Substitutions in a minibinder for a fibronectin type-III domain

The target was a fibronectin type-III domain-containing protein from Xiphophorus maculatus.

Target sequence: GVKQVVTNLSVFNVTTSSLFVYWTKPKGNSSFYRVHWKGGRINDQINVSETSLTISNLTAGEQYTITVSAVAADKLTEGKSETVVIYTSK

Starting binder: NYKISLEELKKMSEEELLELARRSPQLDHMMRQFAKKRYGLDFDDYDDEEELKKLAKFVKERIDEFIDFNKKKFGENLEIEVKENQQ

In silico complex, binder last:
């Protein structure tokens, strides 16, 4: 069946205000990925077609929970999300 | 895990690059992004060992460009995290 779960969700290039998040696309057809991040007063999301994203304008020394899910080609079916937790640099 | 510098990576053979890509999801991603963004080449079959071998060869043949691409994107001091299988 169609696998809707991204794998290898990971982060590098963490600075005081930004980080780079990346993942491996699931097998099957995905239309886009929904990326959500939350930490402190920040609670934002964006849809992207690529399997990575630089997240900017973050607060230094803050914990961020980053969640990524794949949205199927029908744009209605969203797979189970994957989550990674990271602190920005102080 | 351990970390390597971009300068250390530059000195590696094609076979060493391939082995590191197997142990570093970070490096694997960086190589695939380089091929896609600079050359429009999609190495999308993550389970295909032959595709990974071709990708490693592609990157090694263009190692200076690969290093520059990533320095511009992530900074001069970027390090690559590699998983230690034996730990």
């Amino acid at each position: 069946g169609v696998k809707q779960v991204v794998t290898n969700l990971s982060v590098f290039n963490v600075t005081t205000s930004s980080l780079f998040v990346y993942w491996t696309k699931p097998k099957g057809n995905s239309s886009f990925y929904r990326v959500h991040w939350k930490g402190g007063r920040i609670n934002d999301q964006i849809n992207v077609s690529e399997t990575s994203l630089t997240i900017s304008n973050l607060t230094a020394g803050e914990q961020y929970t980053i969640t990524v899910s794949a949205v199927a080609a029908d744009k209605l079916t969203e797979g189970k999300s994957e989550t990674v937790v990271i602190y920005t640099s102080k | 895990n351990y970390k390597i510098s971009l300068e250390e990576l530059k000195k590696m053979s094609e076979e060493e690059l391939l082995e590191l890509a197997r142990r570093s999801p970070q490096l694997d991603h960086m190589m695939r992004q380089f091929a896609k963004k600079r050359y429009g080449l999609d190495f999308d079959d993550y389970d295909d060992e032959e595709e990974l071998k071709k990708l490693a060869k592609f990157v090694k043949e263009r190692i200076d460009e690969f290093i520059d691409f990533n320095k511009k994107k992530f900074g001069e001091n970027l390090e690559i995290e590699v998983k230690e299988n034996q730990q």

Every structure and every effect on binding described here came from computation, not from experiment.

The first design made two substitutions in the binder, H29F/F74E, and computed binding went down. H29, in helix 3, had rested against the target's F20 and Y22, and F74, in helix 4, against its F12, N13 and F20. The variant could not be placed reliably on the target. A charged glutamate probably suited that aromatic surface poorly, but either change could have been responsible. The starting binder remained the incumbent, the best design so far.

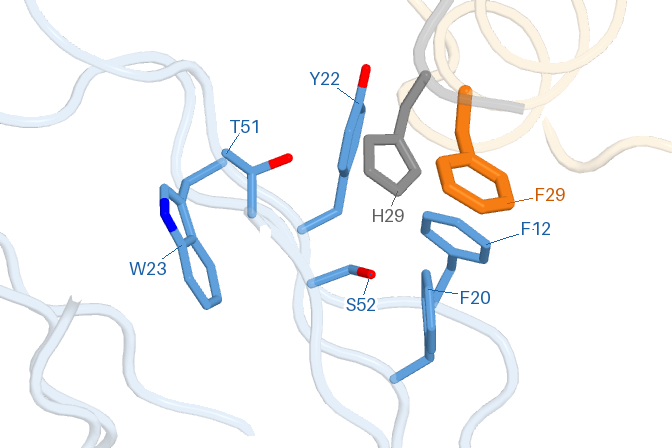
H29F near the target's F20, Y22, T51 and S52, with the old side chain in gray, the new one in orange and target residues in blue. Only one of the repeated predictions is pictured each time, with dashes for its possible hydrogen bonds; the discussion ignores those that don't recur across predictions.

With Y46W/L78Y, computed binding went down sharply. Both positions lay in binder loops, where Y46 had touched the target's T24 and L78 its F12. No dependable binding arrangement emerged, perhaps because one or both of the larger side chains did not fit.

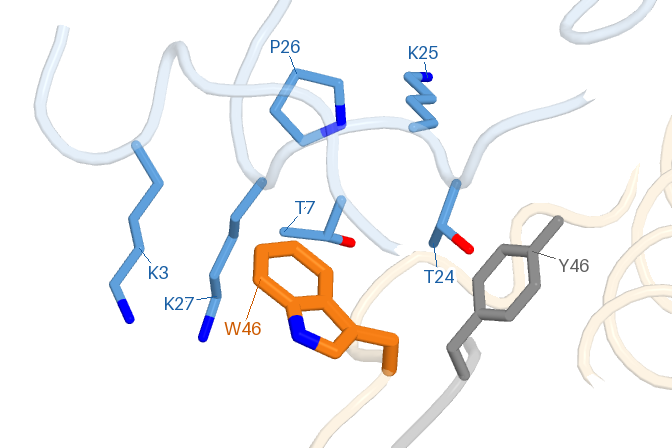
Y46W beside the target's T24, K25, P26 and K27.

F74L alone sent computed binding far down. The phenylalanine had met the target's F12, N13 and F20, whereas with leucine the binder's placement was uncertain. Leucine is also hydrophobic, so the site seemed to need something more, probably the reach and flat face of a ring.

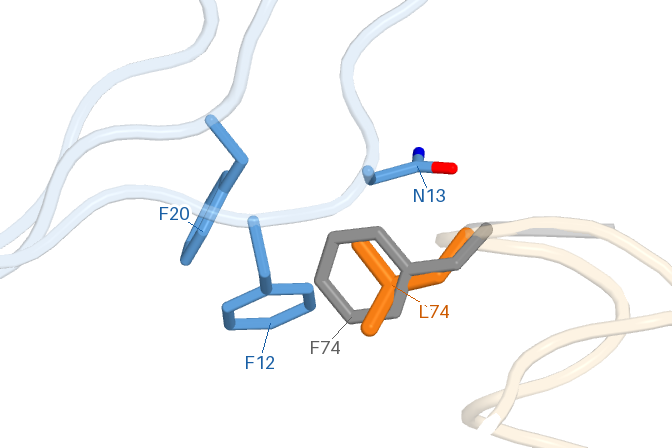
F74L, laid onto the earlier design's pose, with the target's F12, N13 and F20.

Next came Q33E/L78D, and computed binding went down a long way. Q33, in helix 3, had only grazed the target's T51 and S52, while L78 had lain against its F12. The variant had no convincing docked position. Either new carboxylate may have been costly to shield from water.

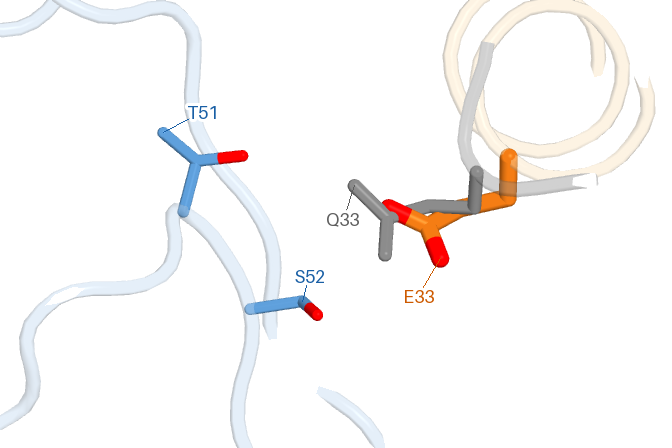
Q33E next to the target's T51 and S52.

Q33P also took computed binding steeply down, leaving the complex poorly defined. Glutamine's light contact with the target's T51 and S52 seemed too small a loss to explain this. Proline lacks a backbone hydrogen-bond donor and may have distorted helix 3.

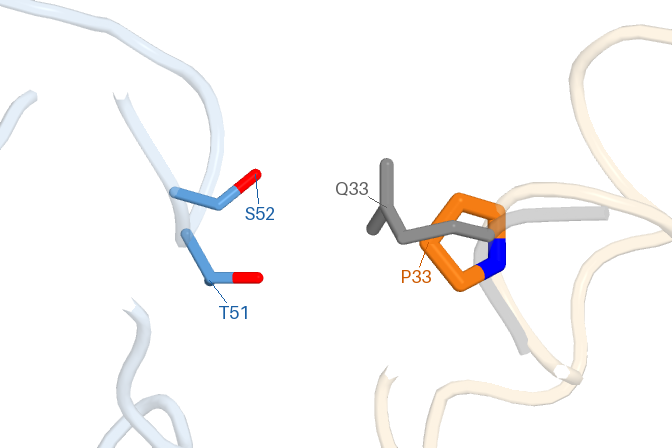
Q33P, laid onto the earlier design's pose, with the target's T51 and S52.

M30L/K37M, both in helix 3, left computed binding about the same. Leucine brushed the target's F12 much as M30 had, and M37 gave up the lysine's salt bridge to the target's E50. Elsewhere, the binder's H29 and Y46 gained contacts with the target's S52 and K25, respectively. Either the bridge mattered little or these gains offset it. Neither substitution was kept.

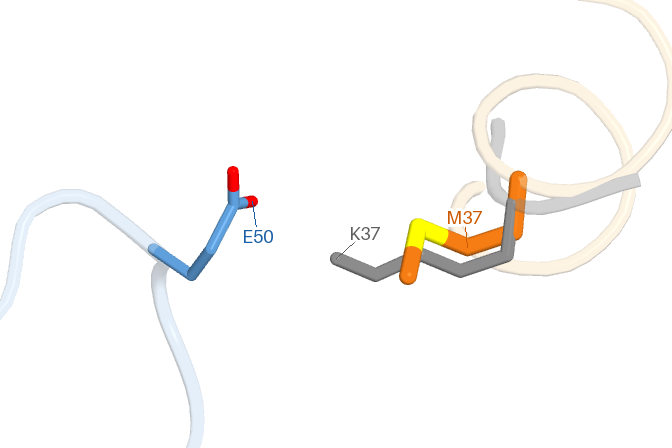
K37M and the target's E50.

After K73L, in helix 4, computed binding was essentially unchanged. The lysine had leaned on the target's F20, while leucine made no lasting contact, which suggested that this interaction contributed little.

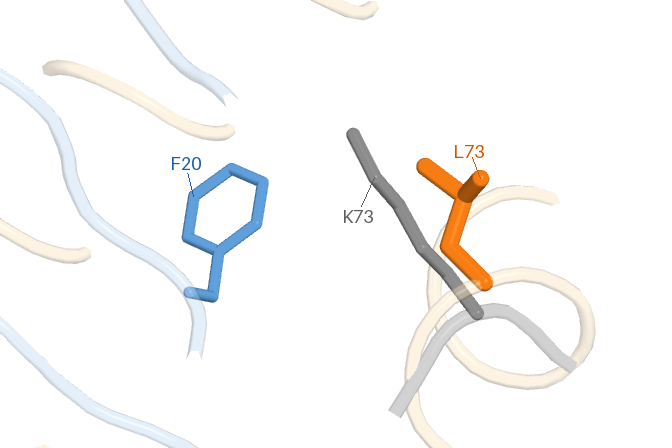
K73L near the target's F20.

K73N put a short polar side chain at the same position, and computed binding again held level. Asparagine also lost touch with the target's F20, further evidence that the contact was dispensable. The incumbent kept K73.

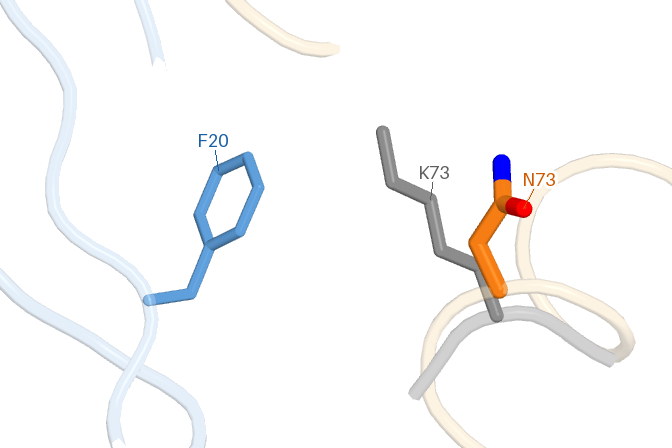
K73N near the target's F20.

The loop substitutions D44W/D47W brought computed binding down. D44 had sat against the target's K25, which W44 hardly reached. W47 lay against the target's P26 and K27 but lacked the aspartate's salt bridge to K27, and the binder's Y46 gained contact with K25. The new packing apparently did not make up for removing acidic side chains beside lysines, although the two effects could not be separated.

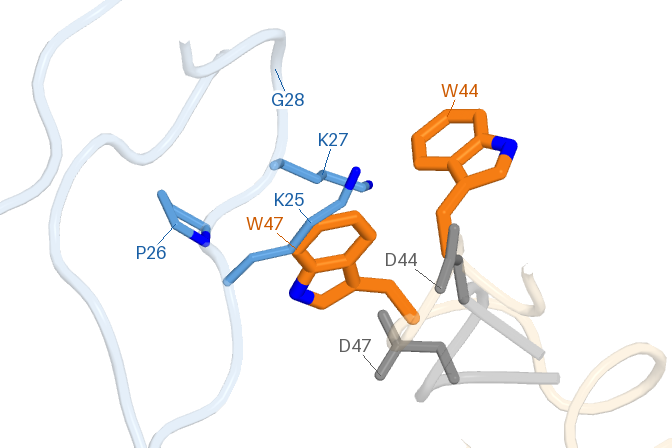
D44W/D47W alongside the target's K25, P26 and K27.

With K37P/D47T, computed binding scarcely moved. The salt bridges to the target's E50 and K27 disappeared, and neither new residue found a steady partner. The contacts did not explain this tolerance, though exposed salt bridges often add little because water competes for the charges. The starting binder was still the incumbent.

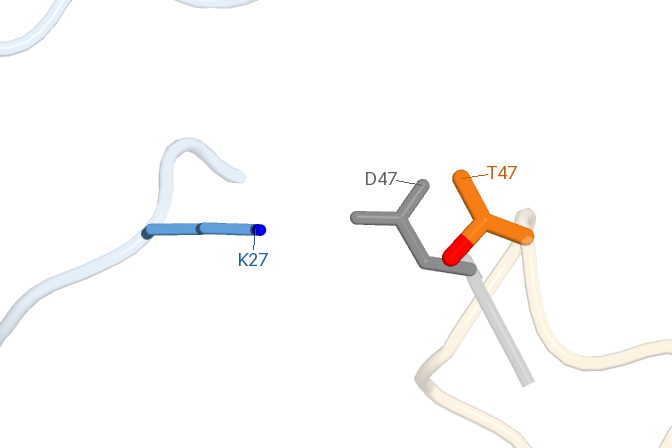
D47T and the target's K27.

H29N drove computed binding far down. Histidine had lain against the target's F20 and Y22, and the asparagine variant could not be docked with confidence. Asparagine retains some of histidine's ability to hydrogen-bond, so the missing ring was a likely cause.

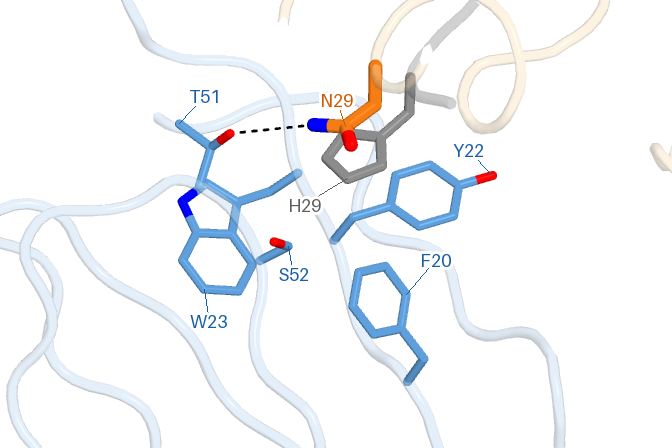
H29N among the target's F20, Y22, T51 and S52.

With H29W, computed binding went up. Tryptophan kept the contacts with the target's F20 and Y22, reached its S52, and hydrogen-bonded to both the backbone and side chain of its T51. The binder's Q33 also gained a hydrogen bond to T51, while K73 lost contact with the target's F20 and F74 with its N13. The indole probably suited this site by combining a broad aromatic face with an NH donor, whereas phenylalanine lacked the donor and asparagine the ring. This design became the incumbent.

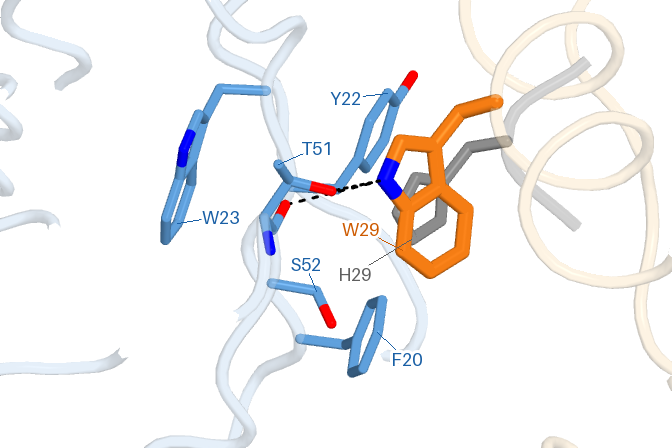
H29W among the target's F20, Y22, T51 and S52.

On that background, D47S moved computed binding down. Aspartate had rested against the target's K27 and formed a salt bridge with it, but serine only skimmed it. The binder's W29 also lost its hydrogen bond to the backbone of the target's T51. Since the bridge had been expendable in K37P/D47T, that distant change may have contributed. D47 stayed.

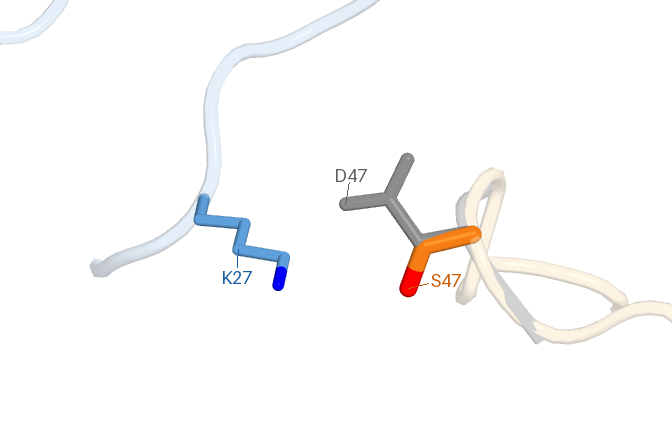
D47S and the target's K27.

L78Q pushed computed binding up. Glutamine preserved leucine's contact with the target's F12 and added a hydrogen bond to its N13, while the binder's M30 settled against F12. A flexible, neutral amide could plausibly serve both the ring and its polar neighbor in a way that bulky tyrosine or short, charged aspartate might not, although those had been tried only in pairs. The incumbent now carried H29W/L78Q.

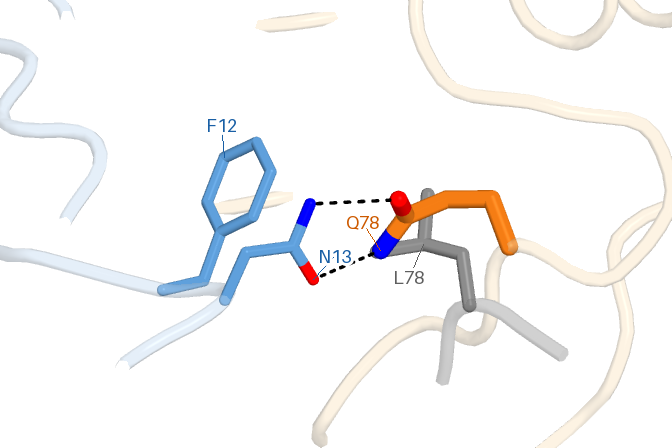
L78Q beside the target's F12 and N13.

P25N/A56V followed, and computed binding went up. P25, in helix 3, had made only glancing contact with the target's Y22. Asparagine lay against the target's N8 and Y22 and hydrogen-bonded to its S10. Position 56, in helix 4, had no consistent target contact before or after, so N25 was the likelier contributor, though an effect of valine on the fold could not be excluded. Both substitutions joined the incumbent.

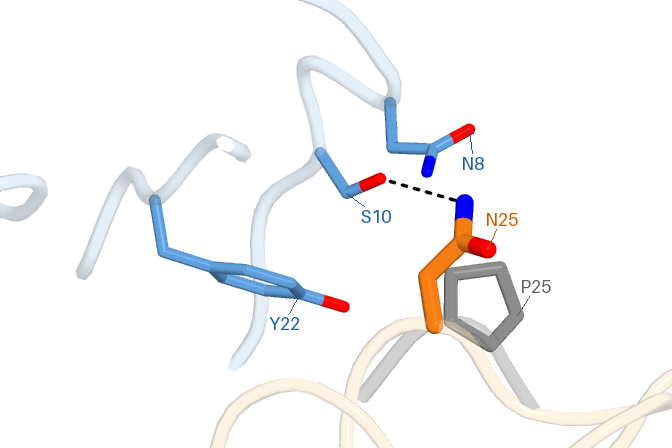
P25N with the target's N8, S10 and Y22.

D47E made no appreciable difference to computed binding and was not kept. Glutamate preserved the charge, yet lost the salt bridge to the target's K27 and found no other stable contact. Once more, the bridge itself appeared to count for little.

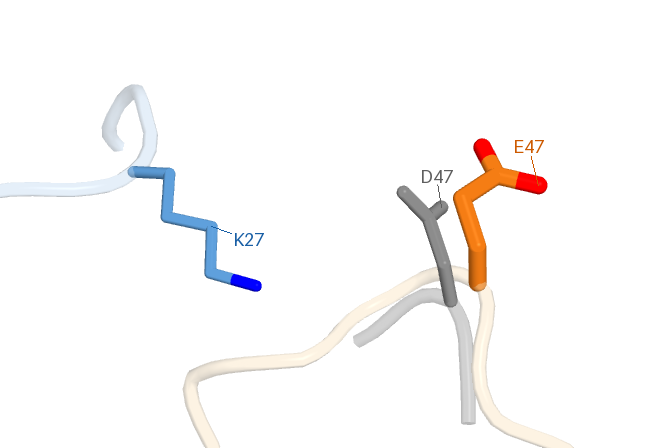
D47E and the target's K27.

Under N25P/N70L, computed binding went down steeply. Restoring proline removed the contact with the target's N8 and the hydrogen bond to its S10, leaving just a faint touch on its Y22. Position 70, in helix 4, did not steadily engage the target with either side chain. The result supported a role for N25, although N70L could also have done harm.

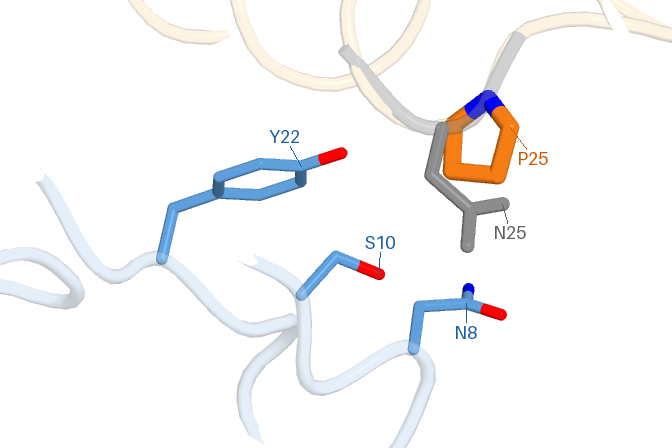
N25P with the target's N8, S10 and Y22.

The best design overall carried P25N/H29W/A56V/L78Q. Its computed binding was far above that of the starting binder, and its interface was predicted with confidence.

Final binder: NYKISLEELKKMSEEELLELARRSNQLDWMMRQFAKKRYGLDFDDYDDEEELKKLVKFVKERIDEFIDFNKKKFGENQEIEVKENQQ

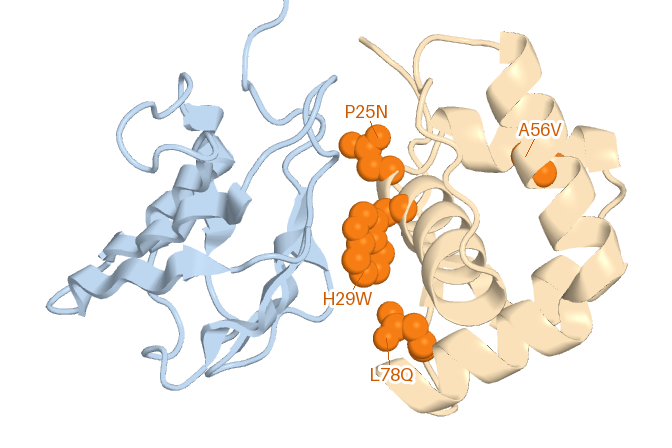
The whole final complex, with the target in pale blue, the binder in pale orange and the side chains of P25N/H29W/A56V/L78Q as orange spheres.

The predictions favored a binder that covered the target's aromatic strand residues F12, F20 and Y22 and hydrogen-bonded to the polar residues around them. That meant a large ring with a donor at binder position 29, where tryptophan reached the target's T51, and phenylalanine at 74 against the target's F12 and F20. Neutral amides suited the margins, with Q78, Q33 and probably N25 serving the target's N13, T51 and S10, respectively. The binder's Q26 and M30 added cover for F12, and Q26 made a backbone hydrogen bond with Y22.

Farther out, the binder's D44, Y46 and D47 met the target's T24, K25 and K27. The predictions favored leaving that loop as it was, though some changes at 47 were tolerated, as were those at 37 and 73. They argued against giving up the ring at 29 or 74 and against proline at 33. Less certainly, because these came in pairs, they also disfavored proline at 25, acidic side chains at 33, 74 or 78, and bulkier aromatics at 44, 46, 47 or 78.